Engineer: The target is a nucleotidyltransferase family protein from a Deltaproteobacteria bacterium: MKVGAVILAAGQGTRLGGVAKAMLRTGHETYLARIARIARLATATRIVVVVGRPHGHEVGDAARGLDLGVIVNPLPERGMASSVALGFSAMREYDLDAAWLWPVDHPNVELRTLETLMAALGSYDVAQPRFAGRGGHPPLIARSLWKKLQACGHLDGGARAVIQGAYVNAVTVDDNAVVRDIDTAADLAGFH

The starting nanobody, numbered sequentially along the chain, is: EVQLVESGGGLVQAGESLRLSCAASGSLDDIILMGWYRQPPGKQREGVAAILVGGEIKYAESVKGRFAISKANAKNTVYLQMNSLRPEDTAVYYCKVNTGDGKYWGQGTQVTVSS

Folding the sequences together gives this model.
């Protein structure tokens, strides 16, 4: 099975305290570097990162230093579906069977989780990880669904709707990183 | 794994000052947030002050201008200077640290402000 990865690093949820989440570290590597490394260990041959304007240039430069493709979303305020559409439009240019949809704020997903999902894809449109009854990231998305993901870019919540309406294998994994985003929004509620 | 130890709580009179400290130890790479939260008697825990990874500082509206959060360079210690204390500041104060690996809480330190 030939796989790629679309890393989502655009929009409001991708920055924290003026710092791009992609550039935060987990251990001795950036979130972006870890995601790229784990995806490559899981045999991904084409990896692209979708960045936003105006603040995505740092992430784009880091991605190029890791030999990743870079796609600029000029209007990330249109929502995550627009970034997904751009990423999967680029993936369609390659001879690939499936691709990861990987939000940058889930950097700690383990290689064994990816390997489990690849084995579980079969004839499904999506293999999605689940931890403790909660659906998580990154889903592995079969090529058969990519045209629909590309077409939903103008619809708020459209990527989620396409995935939820597809033929999904919900795969229980022992990896809490699939549901644990690096987000402080709840922790900062009530601050000014 | 991260361990947090608060100190500096106690009983003070309204209008007085108190300084809390939180010493963090363990695996402290990749700190995302260091902050102070409090639980007043019979109420839910609420945020007081936080320092974010980029250096941005945030306060609850009720403490702005009276409280100051700071951290010691190289000591992994965060402080809360509490000035002009009021009886409604009475609470258990908790240190919190978020890292790439998890969210960690201290055991809490009691602050009691008498009128």

Analyst: All structures and outcomes here come from computation, not experiment.

Engineer: The binder's L28, in CDR1, has no steady hold on the target. Does L28Y bring about stronger binding?

Analyst: Yes, stronger binding is predicted, and this becomes the working design. Y28 rests against the target's G27 and H28. Nearby, the binder's D29 gains contact with target T26 and a hydrogen bond to the G27 backbone, while binder D30 pairs backbones with target R25. The broad ring may help seat CDR1 along this loop.

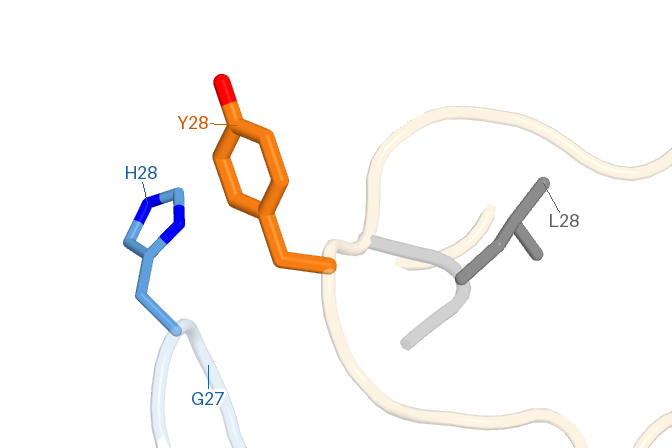
L28Y beside target G27 and H28, with the old binder laid onto the new pose, the old side chain gray, the new one orange and target residues blue. Here and below, any dashes link polar atoms that lie close in one sampled model; some don't hold up in repeat predictions, and the text doesn't count them.

Engineer: In CDR2, V53 sits against the target's L16, V19 and L24. Would V53I make the binder better?

Analyst: Probably not; it looks worse, so valine stays. I53 keeps L16 and V19 but loses L24, which the binder's I32 picks up. The extra carbon may shift the fit in this hydrophobic patch.

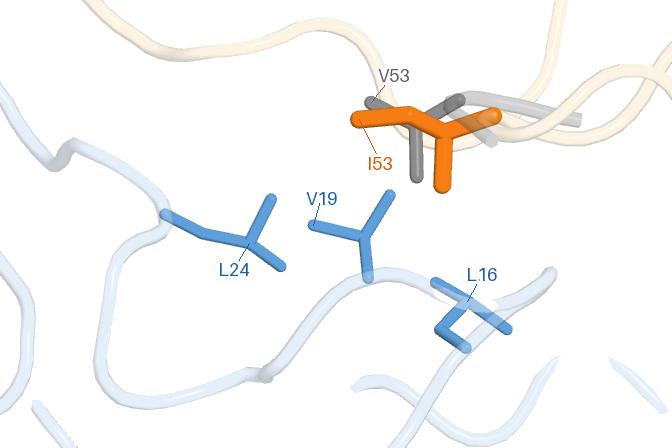
V53I with target L16, V19 and L24.

Engineer: L52, also in CDR2, lies against target T184 and L188. Does L52H improve binding, or is it a liability?

Analyst: It's predicted to be a serious liability, and no reliable pose emerges. A rigid, polar ring probably suits this largely nonpolar spot less well than leucine.

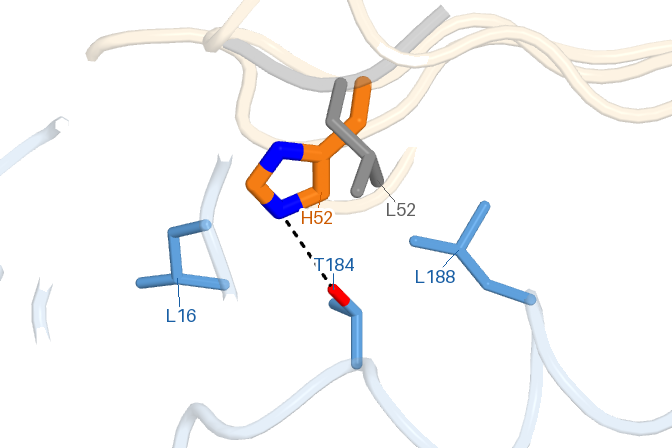
L52H with target L16, T184 and L188.

Engineer: Back to the binder's Y28, which covers target G27 and H28. Determine whether binding rises after Y28I.

Analyst: No, predicted binding falls sharply, and the binder's placement becomes uncertain. Isoleucine lacks the flat ring, and its branch near the backbone may disturb CDR1, which the original leucine would not.

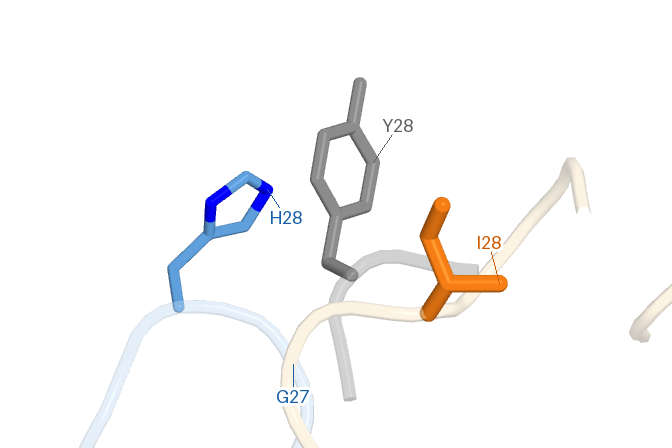
Y28I laid onto the earlier design's pose, with target G27 and H28.

Engineer: The binder's D29 touches target T26 and hydrogen-bonds to the G27 backbone. Is binding impaired by D29Q?

Analyst: Yes, badly impaired in the prediction, with no dependable pose. Glutamine's longer reach may put its polar end beyond that backbone partner.

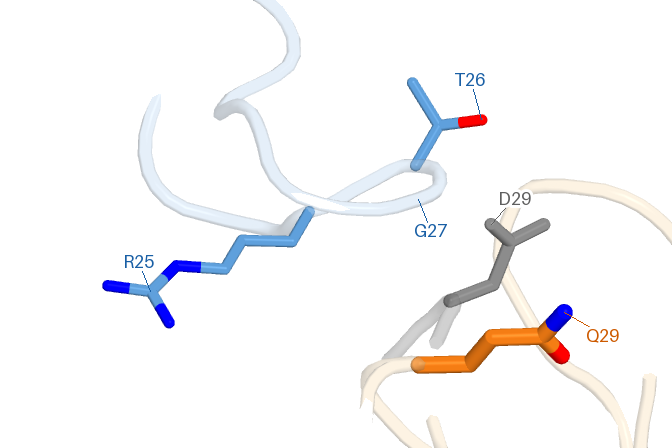
D29Q with target R25, T26 and G27.

Engineer: The next mutant changes that same aspartate along with CDR2's G55, which only grazes target G17. Does D29T with G55R bring about stronger binding than the working design's?

Analyst: No, modelled binding weakens greatly, and the complex has no trustworthy arrangement. Threonine's branch could crowd CDR1, or arginine could strain a turn that needs glycine. The two effects can't be separated.

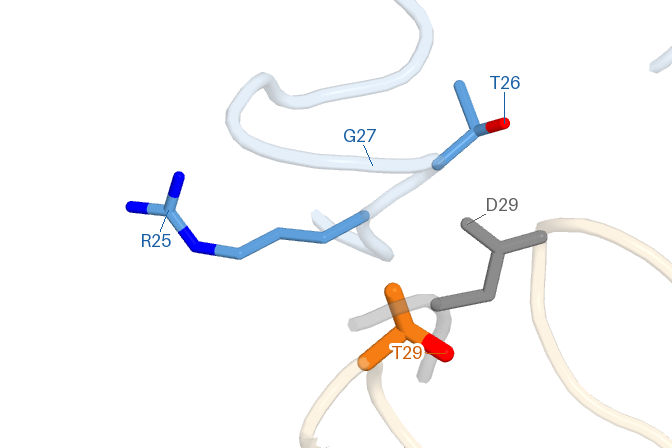
D29T with target R25, T26 and G27.

Engineer: The binder's D30 lies against target L24 and R25 and hydrogen-bonds with the R25 backbone, while Y28 covers target G27 and H28. Would D30E with Y28L make the binder better?

Analyst: Probably not; it looks far worse, with no convincing pose. Leucine gives up the ring's earlier gain. The starting design does dock with leucine, though, so the longer glutamate may also be at fault.

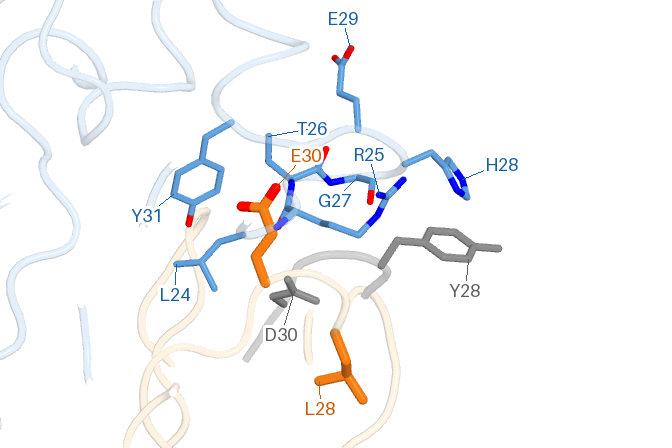
D30E and Y28L laid onto the earlier design's pose, with target L24 through E29 and Y31.

Engineer: CDR2's G54 brushes the target's L16, G17 and V19. Does G54Q improve binding, or is it a liability?

Analyst: It's a predicted liability. Q54 leans on target G17, and the backbone of binder G100 gains a hydrogen bond to target R180. However, the binder's L52 loses target T184, and its K58 loses L188. A side chain here may nudge CDR2 out of place.

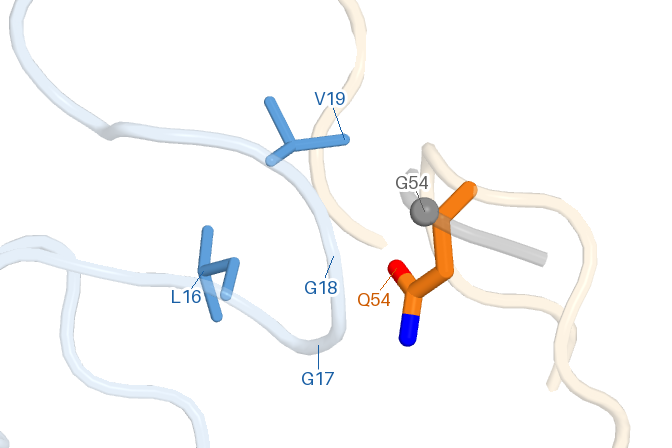
G54Q with target L16, G17, G18 and V19.

Engineer: D101, in CDR3, makes only glancing contact with target N108 and R180. Determine whether binding rises after D101E.

Analyst: No, computed binding stays about flat, and aspartate is kept. E101 skims the same residues plus target T26. The same charge with a little more reach apparently finds no firm partner.

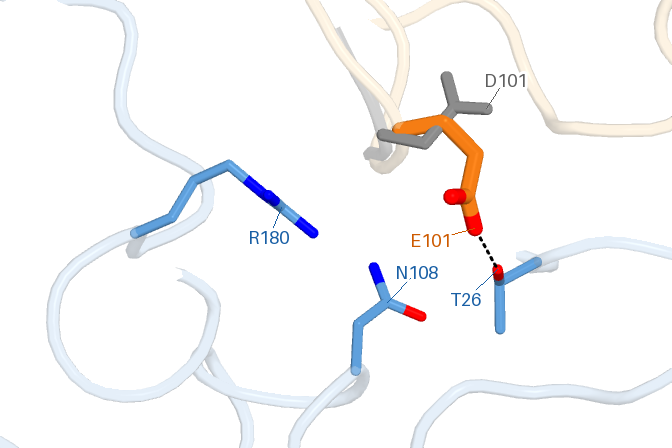
D101E with target T26, N108 and R180.

Engineer: CDR1's L33 nestles against target T184 and L188. Is binding impaired by L33N?

Analyst: Yes, the prediction is severely impaired, without a settled pose. Asparagine is near leucine in size, but burying its amide against nonpolar surface is probably costly.

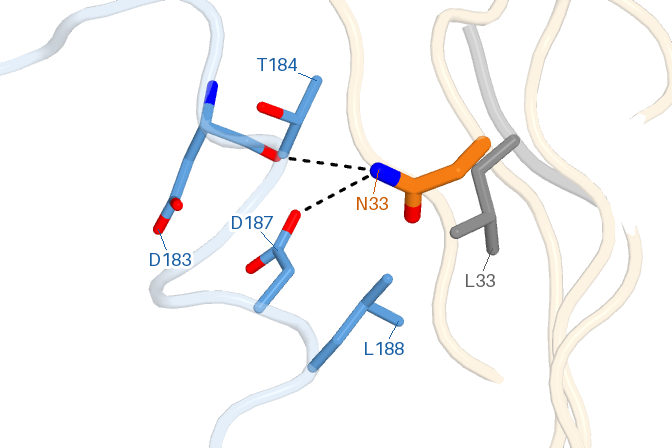
L33N with target D183, T184, D187 and L188.

Engineer: The binder's D29 meets target T26 and G27, and its V53 meets target L16, V19 and L24. Does D29S with V53S bring about stronger binding?

Analyst: No, expected binding weakens drastically, and no credible pose appears. Serine at 53 plausibly leaves the hydrophobic patch poorly covered, but this mutant alone can't assign the blame.

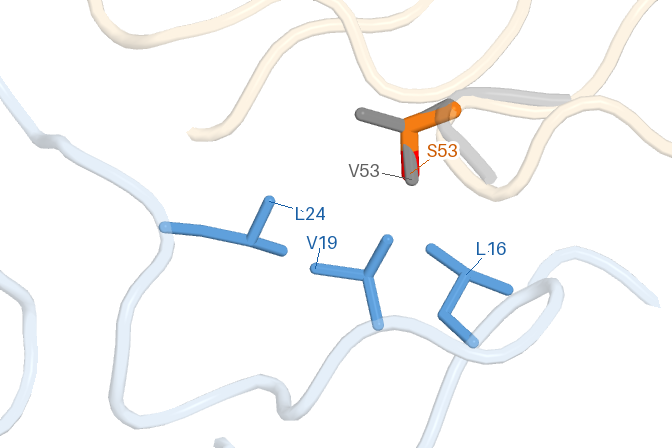
V53S laid onto the earlier design's pose, with target L16, V19 and L24.

Engineer: CDR3's K96 forms a salt bridge with target D187, and V53 still holds that patch. Would K96Y with V53I make the binder better?

Analyst: Probably, yes, and both changes enter the working design. Y96 lies against D187 and hydrogen-bonds to it, while I53 keeps only target L24. The binder's L33 also reaches D187, and its N98 bonds to the target's D183 backbone. Binder I32 trades target I182 for T184, which binder L52 loses.

Since V53I alone looks worse, tyrosine is the likelier source of the gain, perhaps by adding packing to a polar bond. K96Y never appears alone, so the changes may also cooperate.

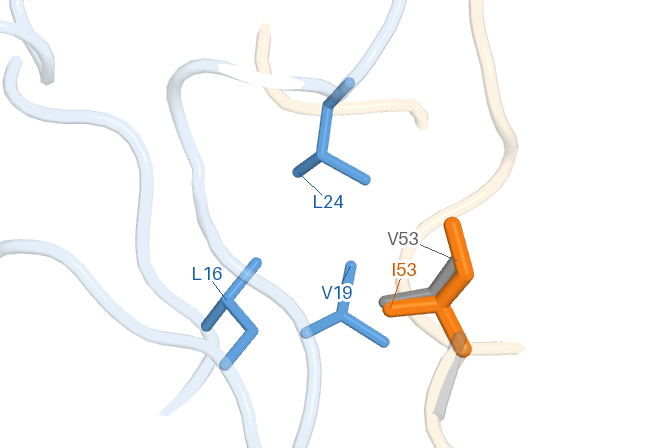
V53I with target L16, V19 and L24.

Engineer: In this working design, D29 still touches target T26 and bonds to the G27 backbone. Does D29S alone improve binding, or is it a liability?

Analyst: It improves predicted binding and is carried forward. S29 keeps the G27 bond but leaves T26, which now hydrogen-bonds to the binder's D101. Binder I53 regains target L16, while binder N98 loses its D183 bond. A short, unbranched polar side chain seems sufficient here. That points to V53S in the earlier serine pair, though the background differs.

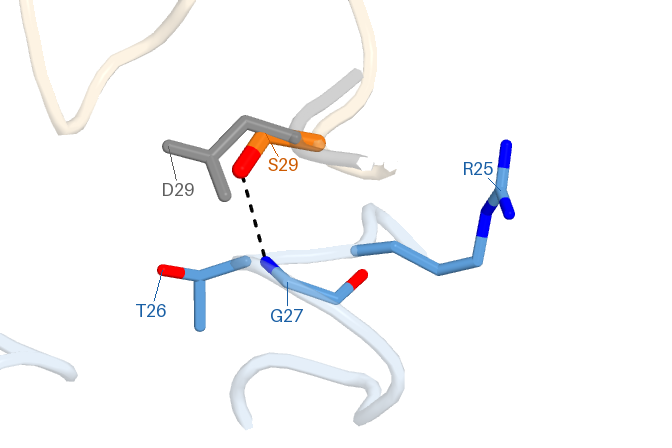
D29S with target R25, T26 and G27.

Engineer: The binder's L52 now rests only on target L188. Determine whether binding rises after L52F.

Analyst: No, it falls steeply in the model, so leucine stays. F52 touches both T184 and L188, but the binder's L33 loses L188. The ring may displace its neighbor. With histidine also faring poorly, shape seems to matter as well as hydrophobicity.

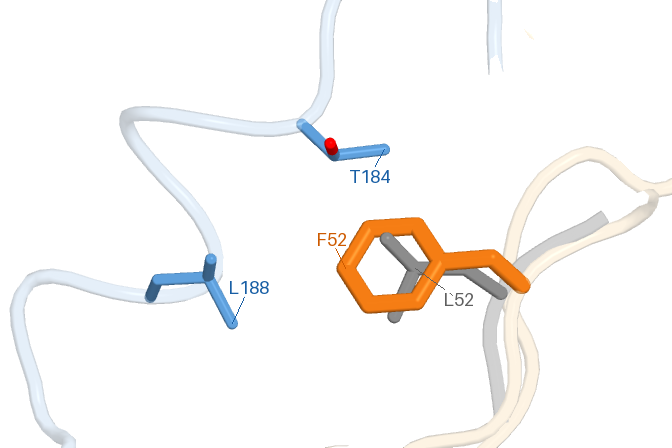
L52F with target T184 and L188.

Engineer: The binder's Y96 presses against target D187 and hydrogen-bonds to it. Is binding impaired by Y96A?

Analyst: Yes, predicted binding is impaired. A96 makes no lasting contact, and binder D101 loses its bond to target T26. The binder's K103 settles against D187, apparently without compensating. This supports a real role for the tyrosine.

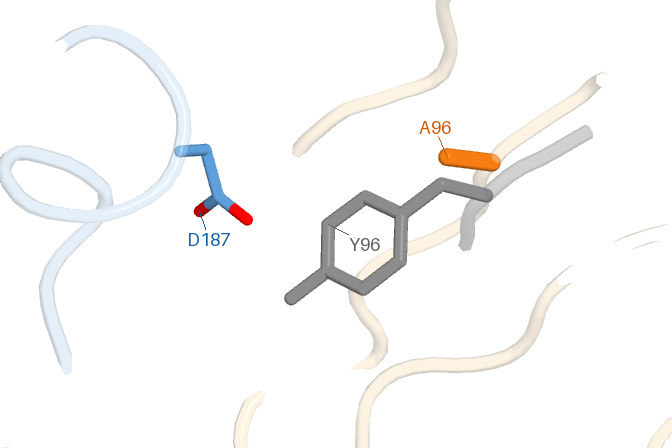
Y96A with target D187.

Engineer: Which design comes out best?

Analyst: The one carrying L28Y, D29S, V53I and K96Y. It is predicted to bind far better than the start, with a confidently modelled interface: EVQLVESGGGLVQAGESLRLSCAASGSYSDIILMGWYRQPPGKQREGVAAILIGGEIKYAESVKGRFAISKANAKNTVYLQMNSLRPEDTAVYYCYVNTGDGKYWGQGTQVTVSS

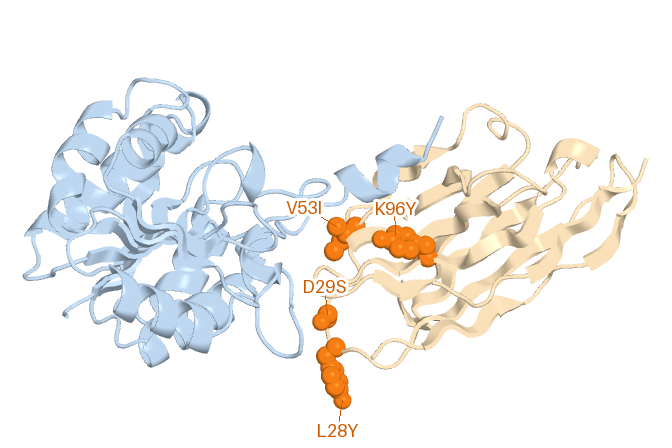
The whole final complex, with the target pale blue, the binder pale orange and side chains that differ from the start as orange spheres.

Engineer: What does this target want from a binder?

Analyst: Along the target's loop from L24 to H28, the predictions favor tyrosine at binder position 28, a small hydrogen-bonding residue at 29 and aspartate at 30, which in the final model also forms a salt bridge with target R25.

Around target L188, they favor leucines at binder positions 33 and 52. Near target L16, they favor an aliphatic residue at 53, with isoleucine succeeding only alongside Y96, and glycine at 54.

Target D187 is a polar hub, best met by binder Y96, with N98, K103 and framework Y37 also bonding to it. Target F191 is covered by the binder's Y37, A50 and K58, though these positions are never varied.

The predictions discourage isoleucine at 28, glutamine at 29 or 54, a polar residue at 33, rings at 52 and alanine at 96.